Editing a nanobody against a Carboxydothermus thioesterase

The target, acyl-coenzyme A thioesterase THEM4 from Carboxydothermus: MNEEEKSPNYCFACGKDNPYGLKLEFSYINDEAVAEFTARPEHQGYNGVMHGGLIATLLDEAMAQWLSFNGVRAVTAEMSIKFKKPVPIGVPLTVKGKMIYKKRKIYEMEGYVFGPEEQILAFAVAKFWQTEGEK

The starting binder, a 117-residue nanobody (VHH): QVQLQESGGGLVQPGGSLRLSCAASGFTSSTTAMRWYRQAPGEEREFVAFILESFGSINYADSVKGRFTISRDNGKNTLYLQMNSLKPEDTAVYFCVATQARSPDSWGQGTQVTVSS

In silico complex, binder last:
């Protein structure tokens, strides 16, 4: 390691070295970024449910991971999130990110938080802007 | 298991219309994200349209905006694609796709649309 820079080791969402991070581990399967996640008590907002900002973090990371797996460097330009049902602490979730389509340097992405019975608990559509030095 | 069956494809002249249907079994809900893709010979799959009705989220590829309309009939567990002002470049196999949590998306077998004079 000629540089001490570690690609996202300290990332709050996926960094393995961040002691307070979510430590999401995404796989890329059939053109989807997918992770399993179970929220801990320290992730709650209101009693027994995951904080909405952390749900947003799950969604953003899922979409960003899809881009990363496809060799795209991008930043979140905007995100619209819909919270359909509470996301309970201690319940296994599936988090998924996918591309809707690309238009020039803008990737339109979708993200999902699924509960254990395949129900959508939260959903996002976002625009990611491809950055300089992309690929 | 979700099973999807497309129908309504065929041969049509430029400027014509077709309505594709996708019958879903094993589940349906206004909370299930569904979409149409298409694939021309020798080409990669191309996004066409997306609907998540319970969130009022509908999106189209730029190439079909204003010409194609995606909709659902939850009473019949059916997804539709109304295709107007068809062009030769719309020629493709059209696939209905449903999003699933723990497995890859469910895909129908496809229906051929051919736009030719």
């Amino acid at each position: 390691m000629n540089e001490e820079e570690k690609s996202p080791n300290y990332c709050f969402a996926c960094g393995k070295d961040n002691p307070y991070g979510l430590k999401l581990e995404f796989s890329y399967i059939n053109d989807e970024a997918v992770a399993e996640f179970t929220a801990r008590p320290e992730h709650q907002g209101y009693n027994g449910v995951m904080h909405g900002g952390l749900i947003a973090t799950l969604l953003d990371e899922a979409m960003a991971q899809w881009l990363s797996f496809n060799g795209v460097r991008a930043v979140t330009a905007e995100m619209s999130i819909k919270f359909k049902k509470p996301v309970p602490i201690g319940v296994p979730l599936t988090v998924k990110g996918k591309m809707i389509y690309k238009k020039r340097k803008i990737y339109e992405m979708e993200g999902y938080v699924f509960g254990p019975e395949e129900q959508i608990l939260a959903f996002a559509v976002a625009k990611f802007w491809q950055t300089e030095g992309e690929k | 298991q979700v099973q999807l069956q497309e129908s309504g494809g065929g041969l049509v002249q430029p400027g014509g219309s077709l309505r594709l249907s996708c019958a879903a079994s094993g589940f349906t809900s206004s909370t299930t994200a569904m979409r149409w893709y298409r694939q021309a010979p020798g080409e990669e799959r191309e996004f066409v349209a997306f609907i998540l009705e319970s969130f009022g989220s509908i999106n189209y590829a730029d190439s079909v905006k204003g010409r194609f309309t995606i909709s659902r009939d939850n009473g019949k567990n059916t997804l539709y694609l109304q295709m107007n002002s068809l062009k030769p470049e719309d020629t493709a196999v059209y696939f209905c796709v449903a999003t699933q949590a723990r497995s890859p998306d469910s895909w129908g077998q496809g229906t051929q649309v051919t736009v030719s004079s």

The site lay mostly on the target's strands. Its aromatic and aliphatic side chains, including Ile100, Tyr101, Tyr112, Phe114 and Phe123, sat among charged ones such as Glu32, Lys82, Lys84, Lys98 and Glu110. The binder met this surface with all three CDR loops and part of its framework. Numbering is sequential along each chain and follows no antibody scheme. Every structure and binding effect described here is a computational prediction, not a measurement.

The first candidate carried F50L in CDR2. Against the starting design, it lost on predicted affinity. The binder's Phe50 had rested against target Phe123, and with leucine there the complex could not be modelled reliably. Leucine is still hydrophobic, so the size or flat face of the ring was probably what mattered.

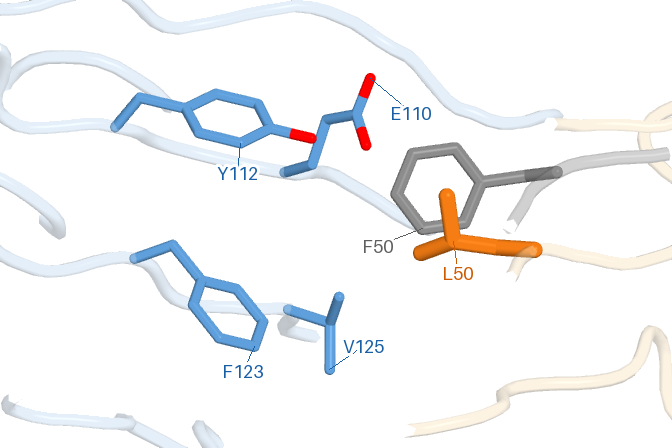
F50L near target Glu110, Tyr112, Phe123 and Val125, with the old side chain in gray, the new one in orange and target residues in blue. In every panel, a dashed line is a polar contact in that particular model; a bond that most other predictions lack is treated as absent in the text.

As a result of R35Y in CDR1, predicted affinity decreased. Binder Arg35 had formed a salt bridge with target Glu110 and a hydrogen bond to Tyr112, while sitting near the like charge of Lys98. The variant had no dependable binding geometry. Tyrosine would remove any repulsion from the lysine, but giving up the salt bridge apparently cost more.

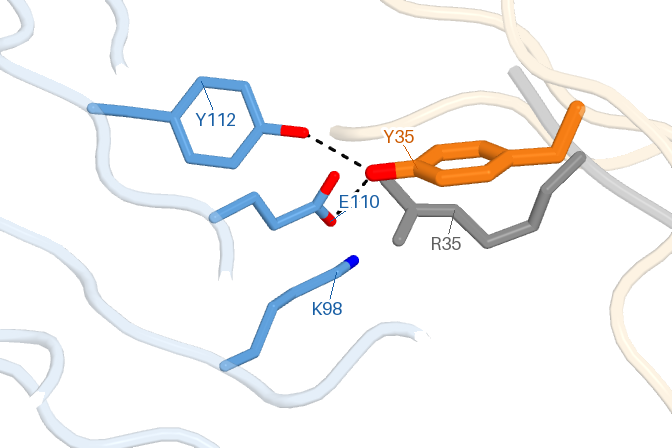
R35Y beside target Lys98, Glu110 and Tyr112.

When introduced into the starting binder, R35K impaired predicted binding. Lysine kept the positive charge that had paired with target Glu110, yet the binder's placement became uncertain. Taken with the tyrosine result, this suggested a need for arginine's reach and its broad, hydrogen-bonding guanidinium group, beyond charge alone.

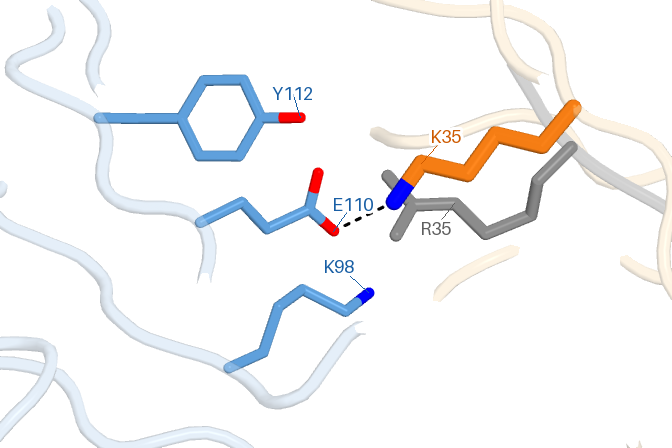
R35K beside target Lys98, Glu110 and Tyr112.

Against the incumbent, still the starting design, the CDR3 variant D105N lost on computed affinity. Binder Asp105 had made a salt bridge with target Lys98 while lying close to the acidic Glu32. Asparagine has nearly the same shape without the charge, and it gave no trustworthy model of the complex. The attraction to lysine seemed to outweigh the repulsion from glutamate.

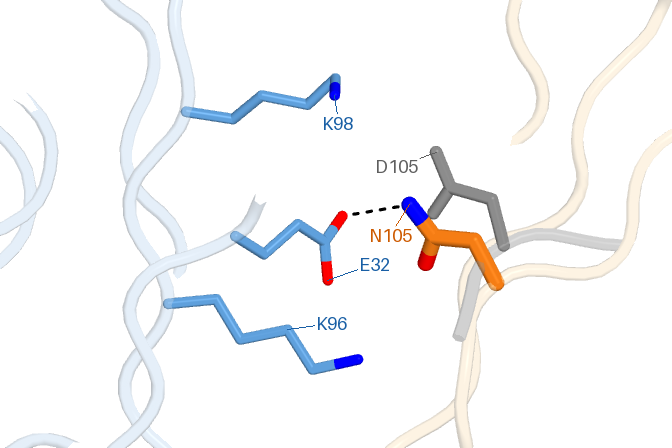
D105N with target Glu32, Lys96 and Lys98.

As a result of F55L in CDR2, predicted affinity increased. Binder Phe55 had lain against target Lys82, Lys84 and Phe123, with a backbone hydrogen bond to Lys82. Leucine gave up that bond and the Lys84 contact, kept touching Lys82 and Phe123, and reached Ala124 and Val125. A smaller, branched side chain may have fitted this nonpolar stretch of strand more closely.

Other contacts changed with it. Binder Thr31 gained contact with target Phe123, while binder Phe50 left that ring for target Ile100 and Glu110. Target Tyr112 lost its packing with binder Ala33 and its hydrogen bond with Arg35. The F55L candidate became the incumbent.

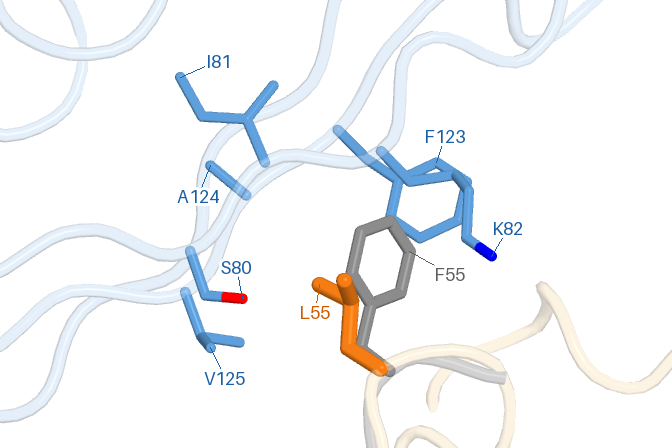
F55L, with the old binder laid onto the new pose, among target Ser80, Ile81, Lys82, Phe123, Ala124 and Val125.

When introduced into this incumbent, L55Q impaired modelled binding. Leucine had touched target Lys82, Phe123, Ala124 and Val125, whereas glutamine held no lasting contact. Binder Thr31 also came away from target Lys84 and Phe123, and binder Ser54 from Phe123. A polar amide probably suited the patch poorly, leaving nearby residues less well anchored.

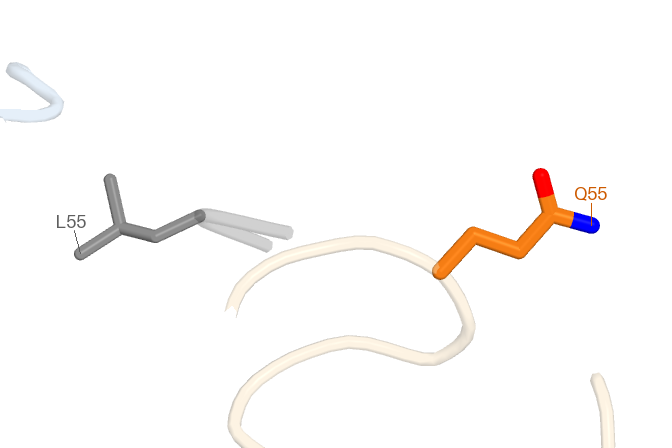
L55Q, with the old binder laid onto the new pose and no target residue close enough to draw.

Against the incumbent, the CDR3 variant A101V lost heavily on predicted affinity. Binder Ala101 had nestled against target Phe114 and Glu118, with backbone hydrogen bonds to Lys96 and Glu118. With valine, no convincing bound arrangement emerged. Where the main chain approached the target so closely, there may have been no room for a branched side chain.

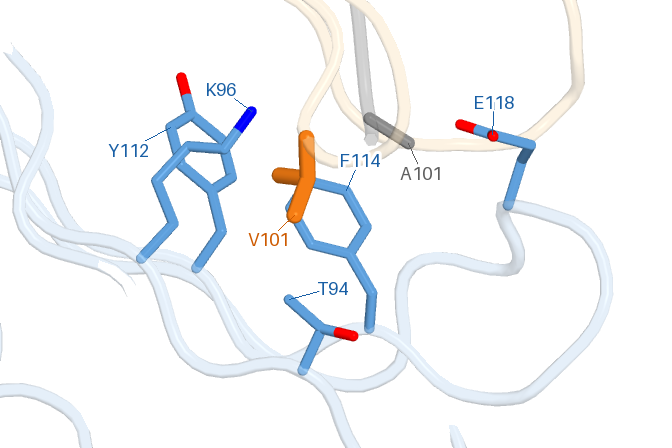
A101V laid onto the earlier design's pose, near target Thr94, Lys96, Tyr112, Phe114 and Glu118.

As a result of D105N, this time on the F55L background, computed affinity decreased. Aspartate had paired with target Lys98 beside Glu32, and asparagine only grazed those residues. This supported the inference that the negative charge held this part of CDR3 against the target.

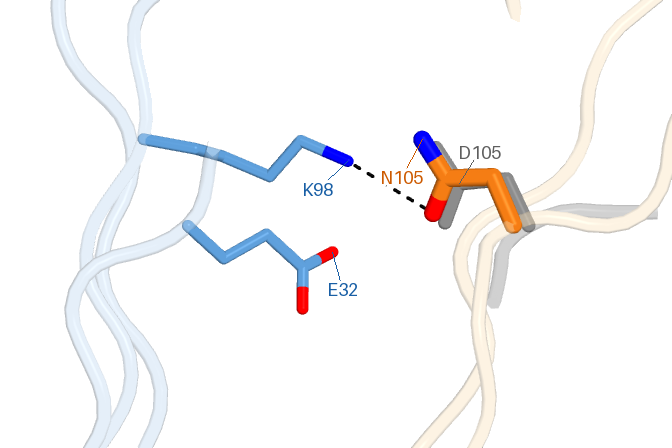
D105N beside target Glu32 and Lys98.

When introduced into CDR3, Q100T improved predicted binding. Glutamine and threonine both made a backbone hydrogen bond to target Lys96, so the contacts did not explain the gain. The shorter, beta-branched threonine may have steadied the loop, though that was conjecture. The candidate became the incumbent, carrying F55L and Q100T.

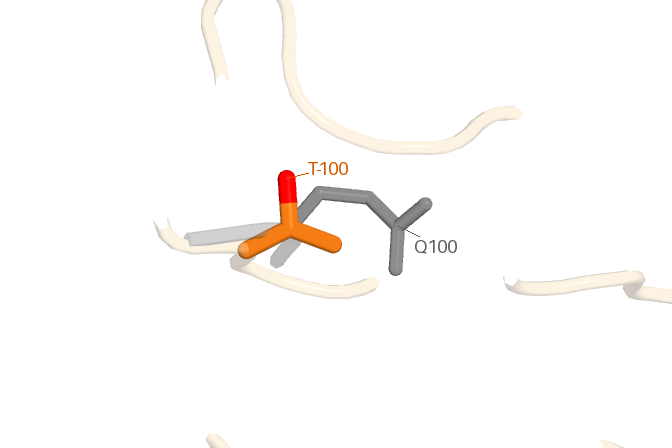
Q100T, with no target residue close enough to draw.

Against that incumbent, the D105R variant lost by a wide margin on predicted affinity. Binder Asp105 by then formed salt bridges with target Lys96 and Lys98, and the arginine variant could not be placed with any certainty. Although target Glu32 offered a possible partner, a long, positive side chain was probably repelled by the lysines. As with asparagine, the result pointed to a need for negative charge here.

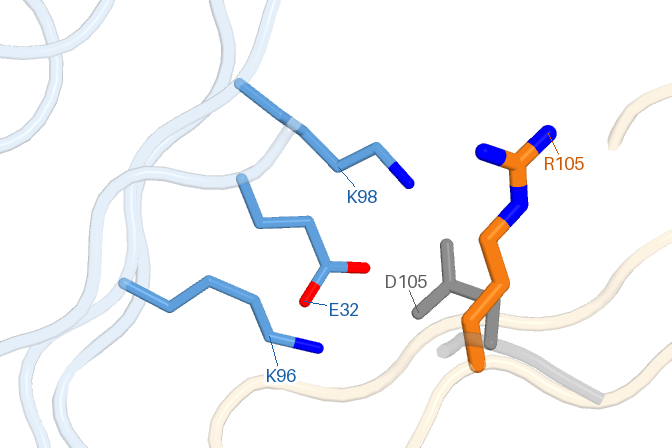
D105R laid onto the earlier design's pose, near target Glu32, Lys96 and Lys98.

As a result of S54V in CDR2, modelled affinity decreased. Serine had touched target Phe123 and valine did too, leaving no explanation in the contacts. Adding nonpolar surface beside an aromatic ring was not enough to help, and valine's branching may have suited the loop less well.

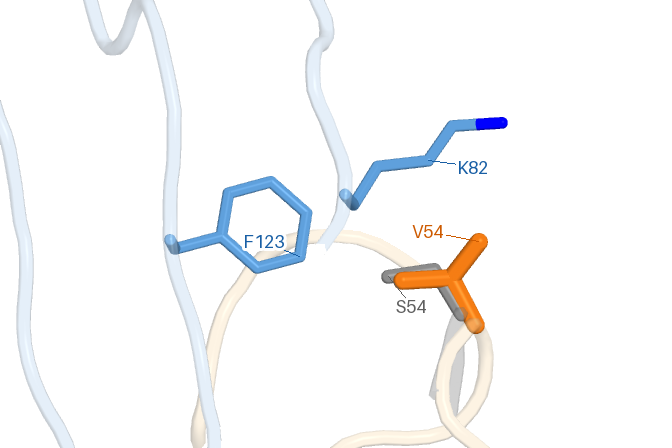
S54V next to target Lys82 and Phe123.

When introduced into CDR3, P104A severely impaired predicted binding. Binder Pro104 had leaned on target Asn30, and the alanine variant found no well-defined position on the target. Proline restricts the backbone, so its removal may also have loosened the neighbouring binder residues Ser103 and Asp105, both of which made polar contacts.

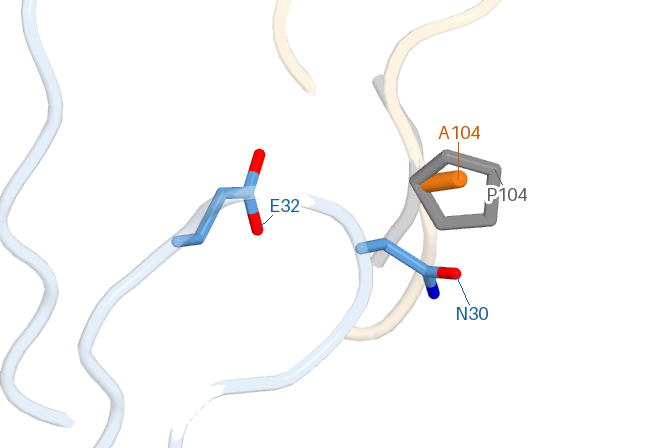
P104A with target Asn30 and Glu32.

Against the incumbent, the CDR3 variant S103M lost heavily on computed affinity. Binder Ser103 had hydrogen-bonded to target Asn30, Glu32 and the backbone of Ile29. Methionine left the binding mode unresolved. It is longer and has no hydroxyl, so it probably could neither fit this polar corner nor replace the bonds.

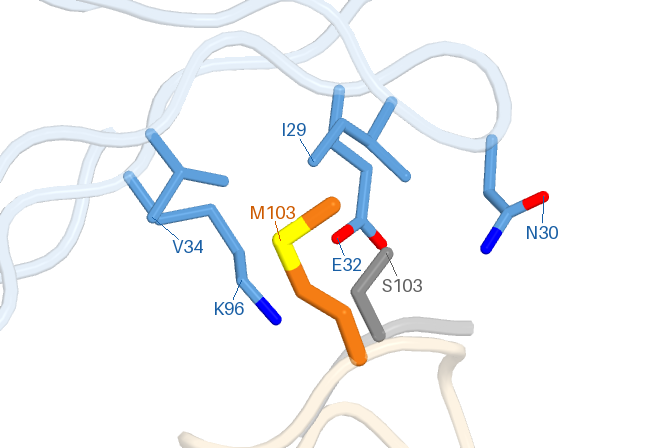
S103M among target Ile29, Asn30, Glu32, Val34 and Lys96.

With L55M in CDR2, predicted affinity held about level. In the incumbent, leucine touched target Ser80, Ile81, Lys82, Phe123, Ala124 and Val125, and methionine kept these apart from Ile81 and Ala124. A nonaromatic, hydrophobic side chain of similar size appeared to be sufficient. The incumbent kept Leu55.

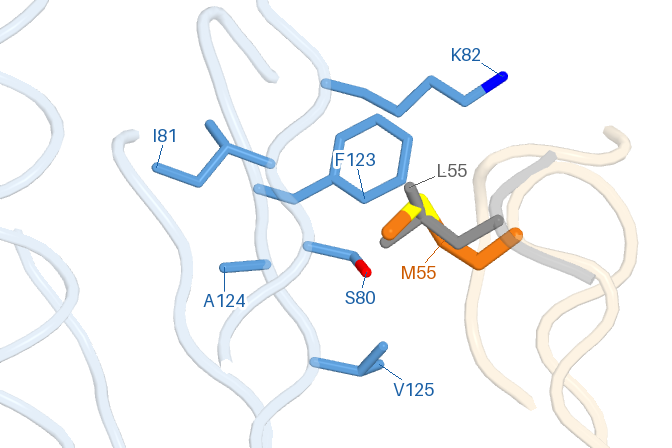
L55M among target Ser80, Ile81, Lys82, Phe123, Ala124 and Val125.

When introduced into CDR3, T99I greatly impaired modelled binding. Binder Thr99 had sat against target Tyr112, and isoleucine yielded no credible complex. Both residues are beta-branched, so the added bulk or the missing hydroxyl was the likely cause, though this candidate could not separate the two.

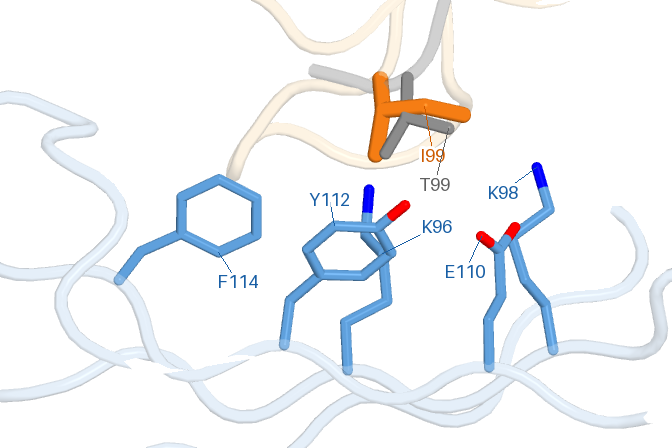
T99I near target Lys96, Lys98, Glu110, Tyr112 and Phe114.

Against the incumbent, the L55H variant lost on predicted affinity. Leucine had covered target Ser80 to Lys82 and Phe123 to Val125, but histidine only brushed Lys82, and the binder shifted. Its Ala33 gained contact with target Tyr112 and its Lys65 moved away from the like charge of target Lys103, while its Thr31 lost a hydrogen bond to target Lys84 and contact with Phe123. Like glutamine, histidine seemed too polar for this patch.

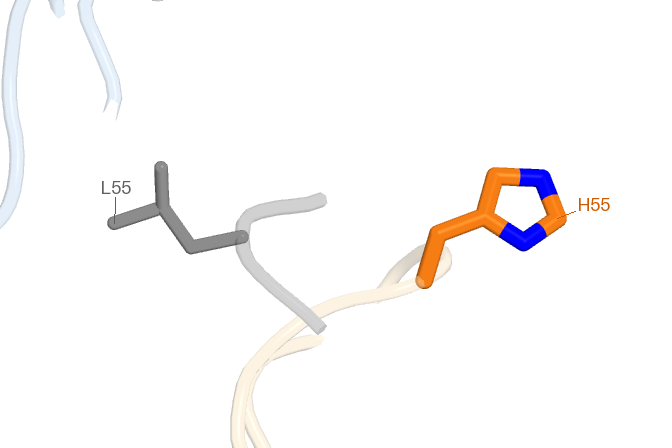
L55H, with the old binder laid onto the new pose and no target residue near enough to show.

As a result of T100W in CDR3, computed affinity fell sharply. Threonine's contact had been a backbone hydrogen bond to target Lys96, and with tryptophan the bound structure was in doubt. Glutamine and threonine had both allowed that bond, so the large indole ring may have crowded the loop or changed its shape.

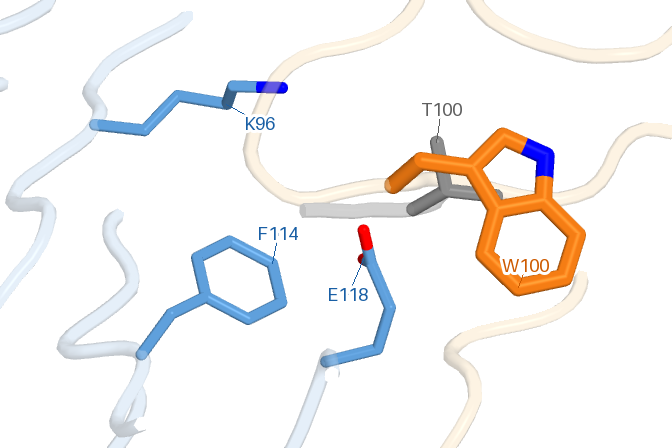
T100W with target Lys96, Phe114 and Glu118.

When introduced into CDR1, T31D greatly improved predicted binding. Binder Thr31 had hydrogen-bonded to target Lys84 and lain against Lys84 and Phe123. Aspartate kept that packing, formed salt bridges with target Lys82 and Lys84, and added a backbone hydrogen bond to Tyr112. Giving the neighbouring lysines a negative partner probably drove the gain.

Nearby, binder Ala33 gained packing and a backbone hydrogen bond with target Tyr112, and binder Arg35 came against target Lys98, suggesting that CDR1 had settled more closely. Binder Phe50 lost contact with target Glu110. The candidate became the incumbent.

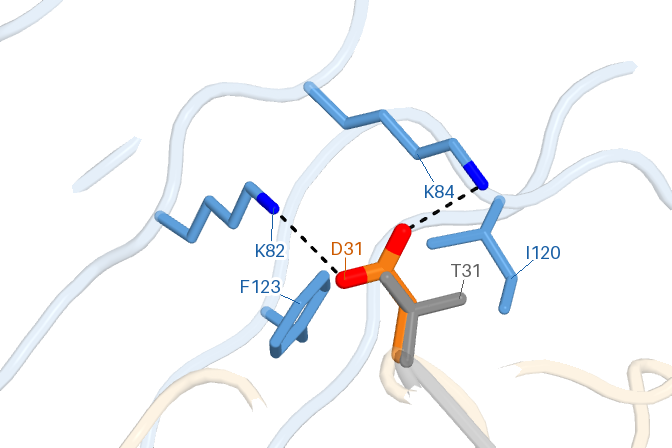
T31D among target Lys82, Lys84, Ile120 and Phe123.

The best design overall carried T31D, F55L and Q100T. It was predicted to bind far better than the starting nanobody, and its interface was modelled with confidence.

Its sequence: QVQLQESGGGLVQPGGSLRLSCAASGFTSSDTAMRWYRQAPGEEREFVAFILESLGSINYADSVKGRFTISRDNGKNTLYLQMNSLKPEDTAVYFCVATTARSPDSWGQGTQVTVSS

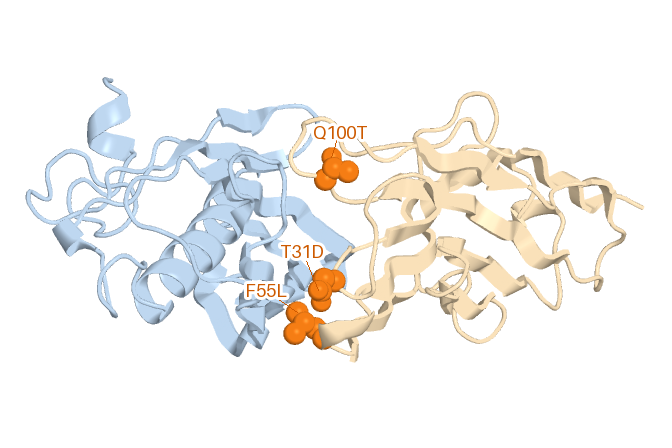
The whole final complex, with the target in pale blue, the binder in pale orange and the side chains changed by T31D, F55L and Q100T as orange spheres.

Taken together, the predictions favored a binder that paired the target's charges and covered its nonpolar patches. That meant aspartate at binder position 31 for target Lys82 and Lys84, aspartate at 105 for target Lys96 and Lys98, and arginine at 35 for target Glu110. Binder position 55 did best with leucine or methionine against target Phe123 and Val125, and position 50 with phenylalanine, which ended against target Ile100 and Val125. In the framework, Phe47 lay against target Ile100 and Tyr101, and Asp62 paired with target Lys103, although no edit tested either.

In CDR3, the predictions favored compact side chains. Binder Thr99 ended beside target Tyr112 and hydrogen-bonded to Glu110, binder Thr100 kept the backbone bond to target Lys96, and binder Ala101 fitted against target Phe114 and Glu118. Binder Ser103 and Pro104 met the polar corner around target Asn30.

The changes to avoid, on these predictions, were chiefly added bulk at binder positions 99, 100, 101 or 103, loss of Pro104 and a positive charge at 105. Smaller but clear predicted losses followed from neutralizing Asp105, replacing Arg35 even with lysine, or placing leucine at 50, valine at 54 or a polar side chain at 55.